Substitutions in a minibinder against a rubrerythrin domain

The target is the rubrerythrin diiron-binding domain-containing protein from a Planctomycetota bacterium.

Target sequence: MSNGGLFKVSEVVQMAIDEEHNGKLFYGALAERAKSPILRESARRLARQEEYHEKRFTEMRDRLDAPATPESYPGEYANYMNALLAGKTFPSEEGAVKLAQEAESDLHAVSVALLFEKNTLLFLSEMRGLVADRDRATVDELIAEERQHLVDLSNIRTMLAT

Starting binder: NRELRRRLTVLERRVDDAERDEDDDDDDEDDDLFRSLLALFAEAKQAGDPELERAVKEAANRFAEIRKARQ

The predicted pose of the binder on its target:
């Protein structure tokens, strides 16, 4: 761990873009294969919302000025952030689609969705502290939306189990 | 809980209206309706009212089928 303590804010924003993009693909594929009408409709809604989130983060990335110089942070925090950056829910576009298509059941698919939403919330919470003041309100809006996703999916899981 | 049942009646009426109106393409209204049904389910669960939970789930399923038919 000789170089702990450095990461770029642009890498953090790019990971948000990648996760939202792959989340969109996951939910789109889930909407095609889900057996429950509630999950199918929720997946269609969630795919649209992930697309809007991807756009918002892309606009944020496009406003970032050079330089792409890593910033120094305390080692424990940098280690945490590097672990978080490495812990993708969806490893690739193909992987996101495959996770939805190959889910054993609607309940299993919802469990994957819940993991994605939890990881996204954790990530956005850290990103909020790293972005410029002008972008913080946008991140807060997106956090509020992802919180609602978690609540909705938890209720859907309960509906499916009954 | 009489308040939660009144809210369900209102939402069921909105689902009925959506079913009758073939030209209703307002995604914002549909998103609001579906989210309201999910929120009502959460409140029914918190209130411990299994009959209301079941009724809200049925309304949500019906609305989801209406959305599928318009696809």
């Amino acid at each position: 761990m000789s170089n702990g303590g450095l990461f770029k804010v642009s890498e953090v924003v790019q990971m948000a873009i990648d996760e939202e993009h792959n989340g969109k693909l996951f939910y789109g594929a889930l909407a095609e294969r889900a057996k429950s009408p509630i999950l199918r409709e929720s997946a269609r809604r969630l795919a649209r919302q992930e697309e809007y989130h991807e756009k918002r983060f892309t606009e944020m990335r496009d406003r970032l000025d050079a330089p792409a110089t890593p910033e120094s942070y305390p080692g424990e925090y940098a280690n945490y952030m590097n672990a978080l950056l490495a812990g993708k829910t969806f490893p690739s576009e193909e992987g996101a689609v495959k996770l939805a298509q190959e889910a054993e059941s609607d309940l299993h698919a919802v469990s994957v969705a819940l993991l994605f939403e939890k990881n996204t919330l954790l990530f956005l919470s850290e990103m909020r502290g790293l972005v410029a003041d002008r972008d913080r309100a946008t991140v807060d809006e997106l956090i509020a939306e992802e919180r609602q996703h978690l609540v909705d999916l938890s209720n859907i899981r309960t509906m499916l189990a009954t | 809980n009489r308040e939660l049942r009144r809210r369900l009646t209102v939402l069921e009426r909105r689902v009925d209206d959506a079913e009758r109106d073939e030209d209703d393409d307002d995604d914002d209204e549909d998103d609001d309706l579906f989210r309201s049904l999910l929120a009502l389910f959460a409140e029914a669960k918190q209130a411990g009212d299994p009959e209301l939970e079941r009724a809200v789930k049925e309304a949500a399923n019906r609305f989801a089928e209406i959305r599928k038919a318009r696809q």

All structures here, and all judgments of whether a change strengthens, weakens or maintains binding, are computed rather than measured.

Candidate 1. A42S and K45A alter the binder's second helix, where A42 grazes target N155 and K45 lies against target T158 and hydrogen-bonds to it. Predicted affinity is about the same, so the starting design remains the template for further substitutions. S42 hydrogen-bonds to N155, while A45 has no lasting contact. The gain may offset the loss, or neither bond may matter much.

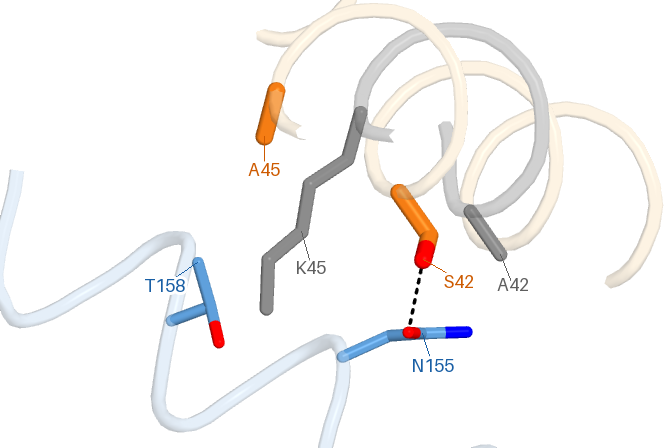
A42S and K45A near target N155 and T158, with old side chains gray, new ones orange and target residues blue. Only one of the repeated predictions is pictured each time, with dashes for its possible hydrogen bonds; the discussion ignores those that don't recur across predictions.

Candidate 2. A64R lengthens a third-helix residue that rests against target P37. The model finds this design far less likely to bind, and it is dropped. No reliable bound structure emerges, so the new contacts are unknown. A plausible inference is that a space suited to a methyl group cannot hold arginine.

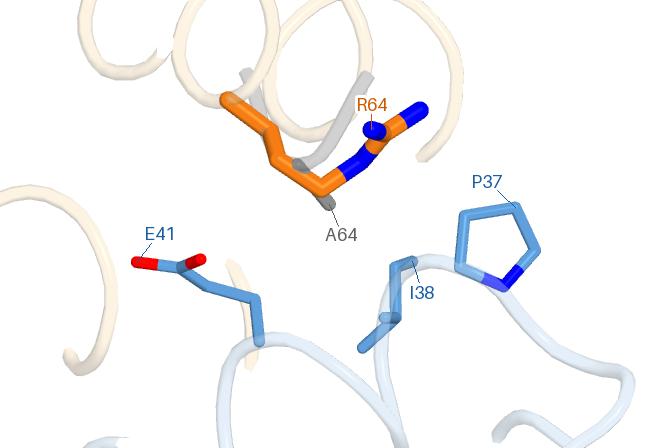
A64R with target P37, I38 and E41.

Candidate 3. F41K replaces a second-helix ring that covers target N155, T158 and M159. Predicted affinity is much lower, and the template stays. The model cannot place this binder with confidence. Lysine probably fails to supply the ring's flat surface and brings a charge to a partly buried site.

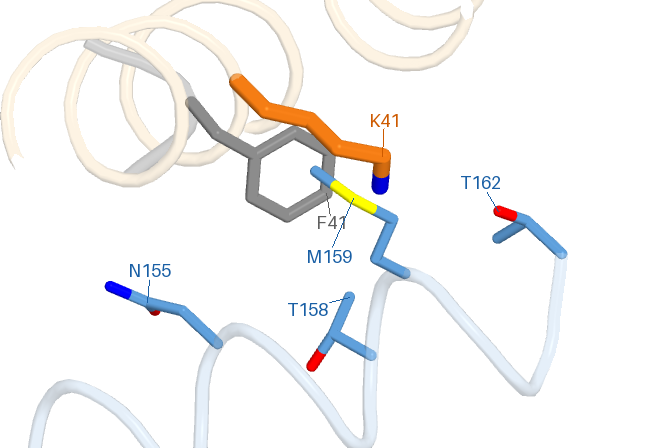
F41K with target N155, T158, M159 and T162.

Candidate 4. D31R reverses the charge of a second-helix residue that leans on target R45 and forms a salt bridge with target R48. It is predicted to be harmless but no help, and is not kept. R31 only brushes target R45 and Q49. Binder D27 and D30 now pair with R45, and D27 also with R48, so neighboring acids appear able to stand in.

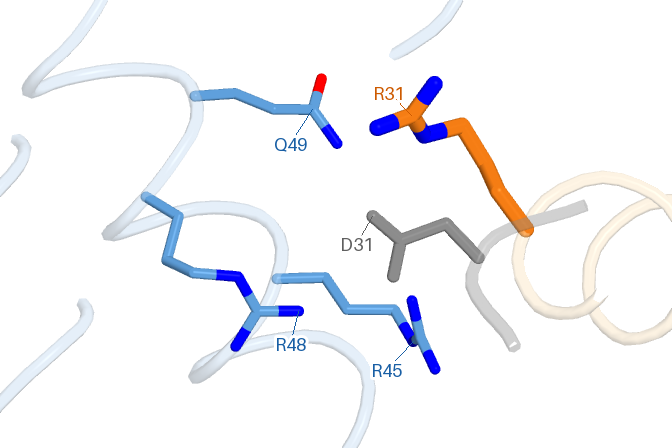
D31R with target R45, R48 and Q49.

Candidate 5. K45H changes the binder lysine that touches and hydrogen-bonds to target T158. It is expected to enhance affinity, and this design becomes the template. H45 stays against T158 without the hydrogen bond, while binder D31 gains a salt bridge to target R45 and binder R35 meets target D152. A compact ring may fit here at less cost than a flexible, charged chain, though the contacts do not settle the cause.

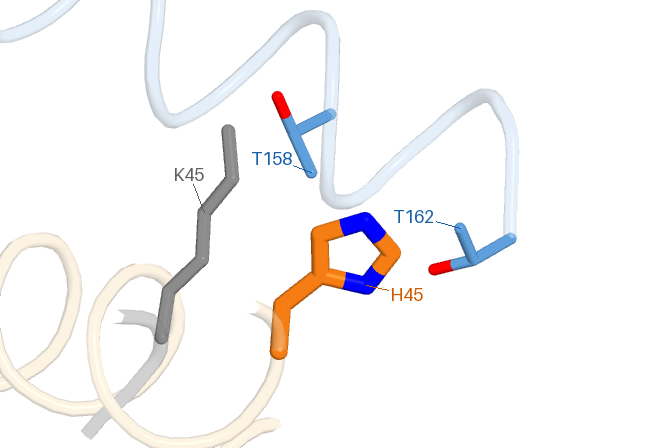
K45H with target T158 and T162.

Candidate 6. F41H and E53M come together. Binder F41 now rests on target T158 and M159, and E53, in the third helix, hardly reaches target T162. Predicted affinity is higher, and both enter the template. H41 keeps the phenylalanine's contacts, M53 settles against T162, and binder A60 gains contact with M159. Histidine preserves the ring that lysine lacked, and methionine offers a nonpolar surface, but neither can be credited alone.

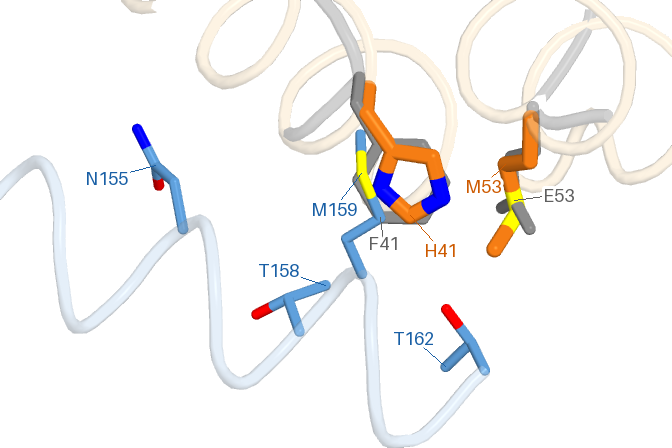
F41H and E53M with target N155, T158, M159 and T162.

Candidate 7. N61H puts a ring on the third helix where asparagine touches target I38. By the model, binding is about as likely as before, and the template keeps N61. H61 reaches target P37 as well as I38. The position seems to have spare room, with little reward for filling it.

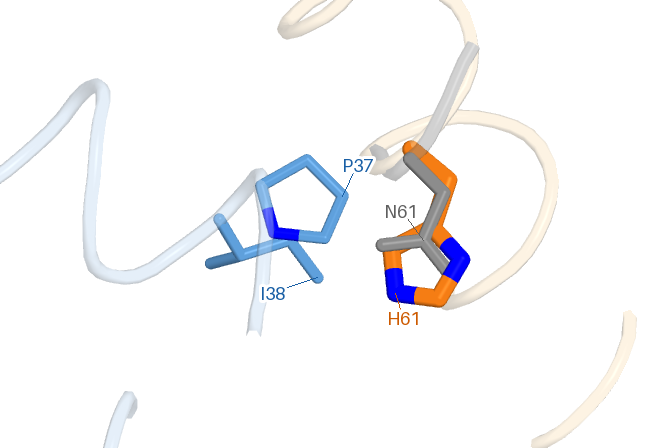
N61H with target P37 and I38.

Candidate 8. E65Y replaces a third-helix glutamate that contacts target P37 and forms a salt bridge with target R40. Predicted affinity hardly moves, and the substitution is set aside. Y65 retains the P37 contact but loses the bridge. That charge pair may be too exposed to contribute much, or small gains elsewhere may compensate.

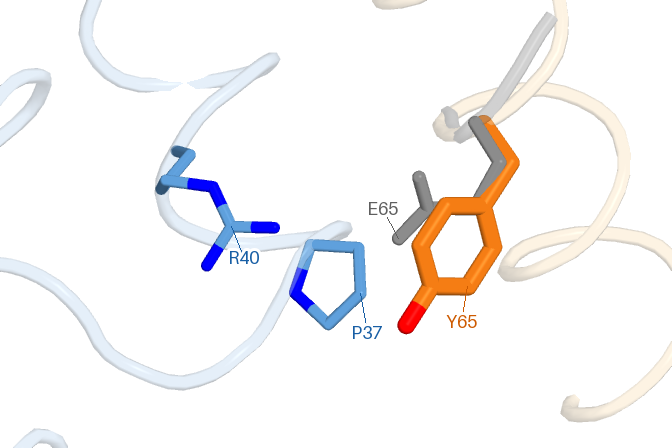
E65Y with target P37 and R40.

Candidate 9. F34Q and K68R affect both contacting helices. Binder F34 lies across target E41 and R45, and K68 sits against the similarly charged target R40. The pair is predicted to be neutral, leaving the template unchanged. Q34 keeps the E41 contact and hydrogen-bonds to target S42, while R68 remains beside R40. The polar surroundings of position 34 may explain why an amide can replace a ring.

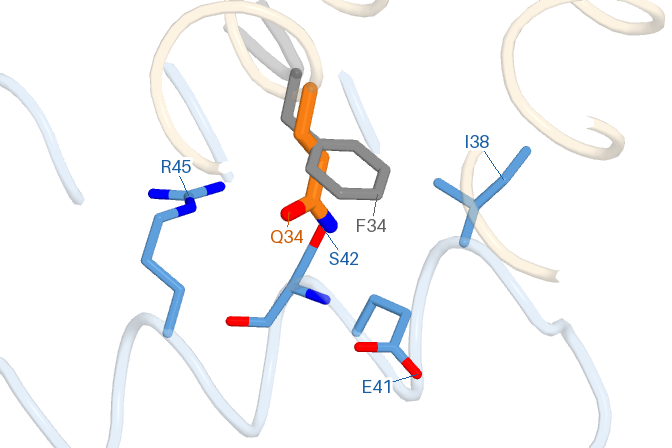
F34Q with target I38, E41, S42 and R45.

Candidate 10. A39G removes a second-helix methyl group with only a glancing contact to target N155. No real change in affinity is expected, and A39 stays. G39 is just as marginal to the interface, and the helix apparently tolerates the added flexibility.

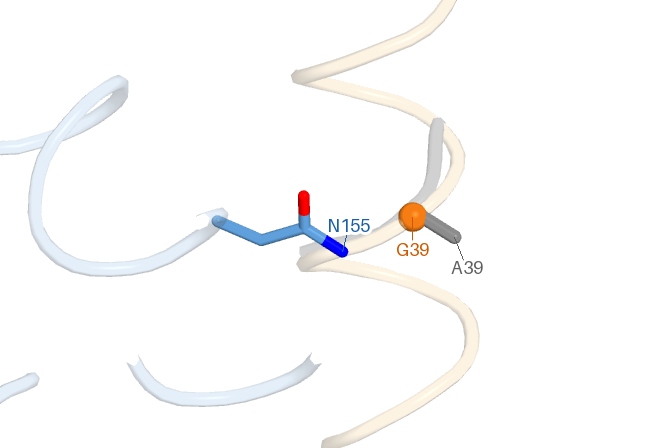
A39G with target N155.

Candidate 11. A60P alters a third-helix alanine nestled against target I38 and M159. The substitution is predicted to be very harmful and is discarded. P60 touches the same residues, so the contacts do not explain the drop. Proline lacks the amide hydrogen needed for helical hydrogen bonding and probably strains the helix.

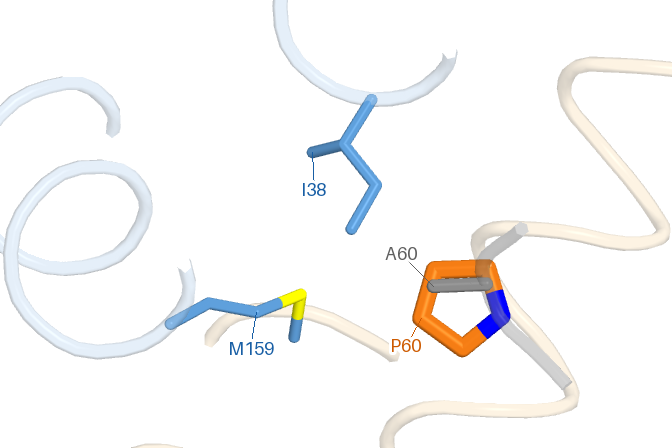
A60P with target I38 and M159.

Candidate 12. A42V enlarges the binder alanine that skims target N155. The model rates binding about equally likely, so the template stands. V42 makes fuller contact with N155 and reaches target T158. Together with the earlier serine, this suggests a site that accepts small side chains with little preference.

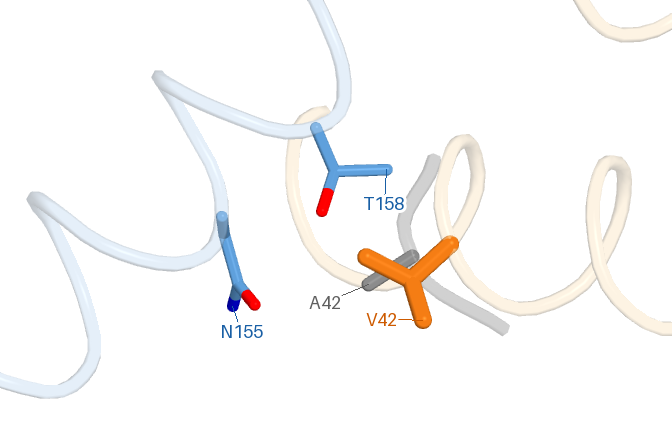
A42V with target N155 and T158.

Candidate 13. K57H replaces a third-helix lysine that lies along target M159 and hydrogen-bonds to its backbone. Predicted affinity holds steady, and K57 is retained. H57 still touches M159 but makes no such bond, which suggests the bond is dispensable.

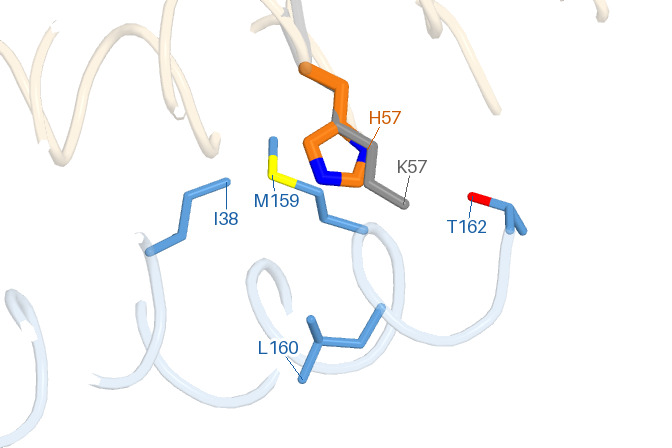
K57H with target I38, M159, L160 and T162.

Candidate 14. K57R gives a longer basic side chain to the same binder position, where lysine touches and hydrogen-bonds to target M159. It is expected neither to enhance nor to reduce affinity, and is not adopted. R57 stays against M159 and hydrogen-bonds to both the backbone and side chain of target T162. Bonds at this end of the target chain may have to compete with water, whereas all three residues tried here preserve contact with M159.

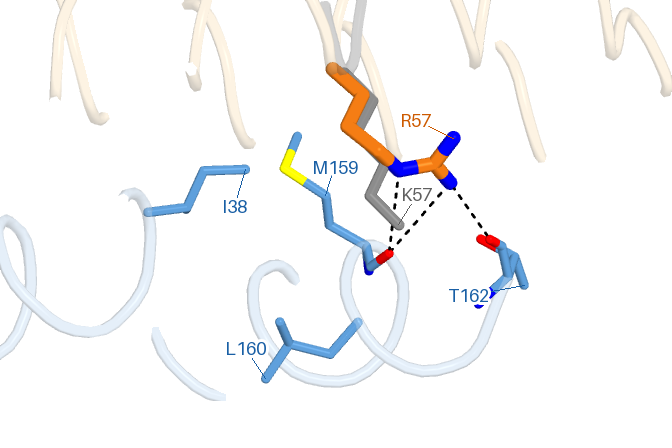
K57R with target I38, M159, L160 and T162.

Candidate 15. R35P and E65P put proline in each contacting helix. Binder R35 touches target Q148 and forms a salt bridge with target D152, near the like charge of target R45. Binder E65 contacts target P37 and pairs with target R40. Predicted affinity is far lower, and neither is kept. P35 scarcely meets D152, and P65 has no consistent partner. Helix distortion is a likely cause, since tyrosine also removed the R40 bridge without penalty. The loss of the D152 bridge may contribute, and the two effects cannot be separated.

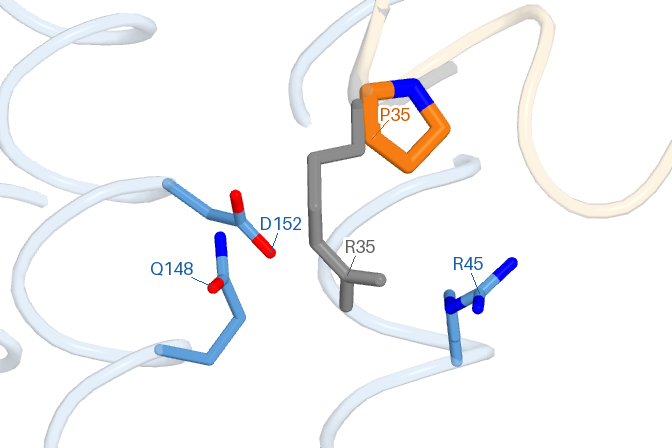
R35P with target R45, Q148 and D152.

Candidate 16. R67L changes a third-helix arginine that lies against target E41 and forms a salt bridge with it, but also sits near target R48. The design is more likely to bind, by the model, and becomes the template. L67 keeps the E41 contact, while binder F34 regains target I38 and binder A42 moves against target N155. Relief of repulsion from R48 may outweigh the lost bridge, and leucine suits a helix.

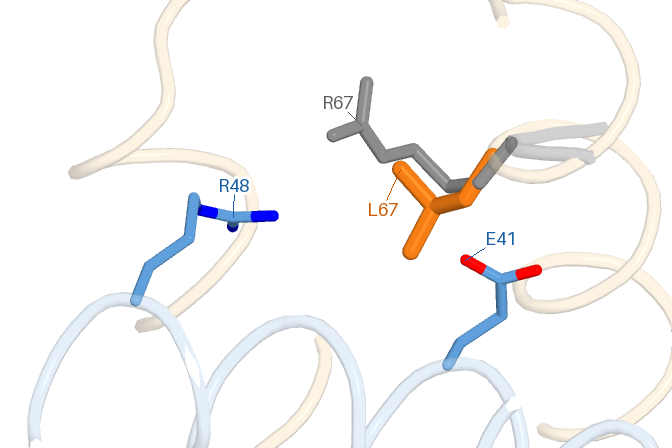
R67L with target E41 and R48.

The best design overall is candidate 16, which carries F41H, K45H, E53M and R67L. Its predicted affinity is much higher than that of the starting binder, and its interface is modelled with confidence.

Final binder: NRELRRRLTVLERRVDDAERDEDDDDDDEDDDLFRSLLALHAEAHQAGDPELMRAVKEAANRFAEILKARQ

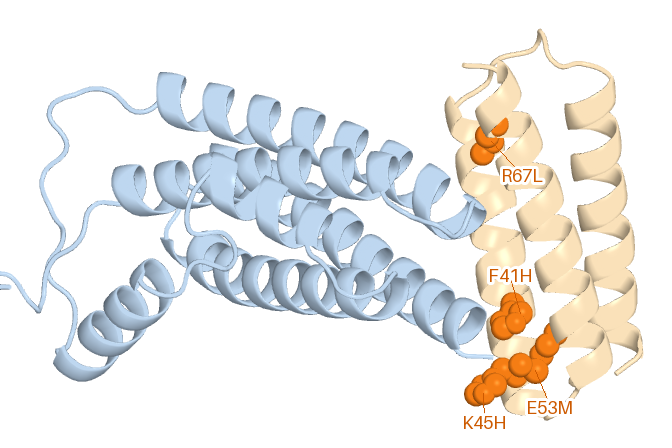
The final complex, with the target pale blue, the binder pale orange and side chains that differ from the start as orange spheres.

The predictions favor close, uncharged packing around target P37, I38, I156, T158 and M159. On the binder's second helix, that means a ring at position 41, either phenylalanine or histidine, and histidine at 45 against T158. Binder L38 covers I156 and M159, though it was never varied. On the third helix, they favor keeping the small alanines at 60 and 64, a side chain at 57 that can lie along M159, and leucine at 67 against target E41. Methionine at 53 reaches target T162, but is supported only in combination with H41.

Binder positions 31, 34, 39, 42, 61 and 65 look more permissive, and added hydrogen bonds bring no clear predicted gain. Acids around binder position 31 complement target R45 and R48, with no single one appearing essential. The predictions argue against lysine at 41, a long charged side chain at 64, arginine at 67 near the target's own arginines, and proline within either contacting helix.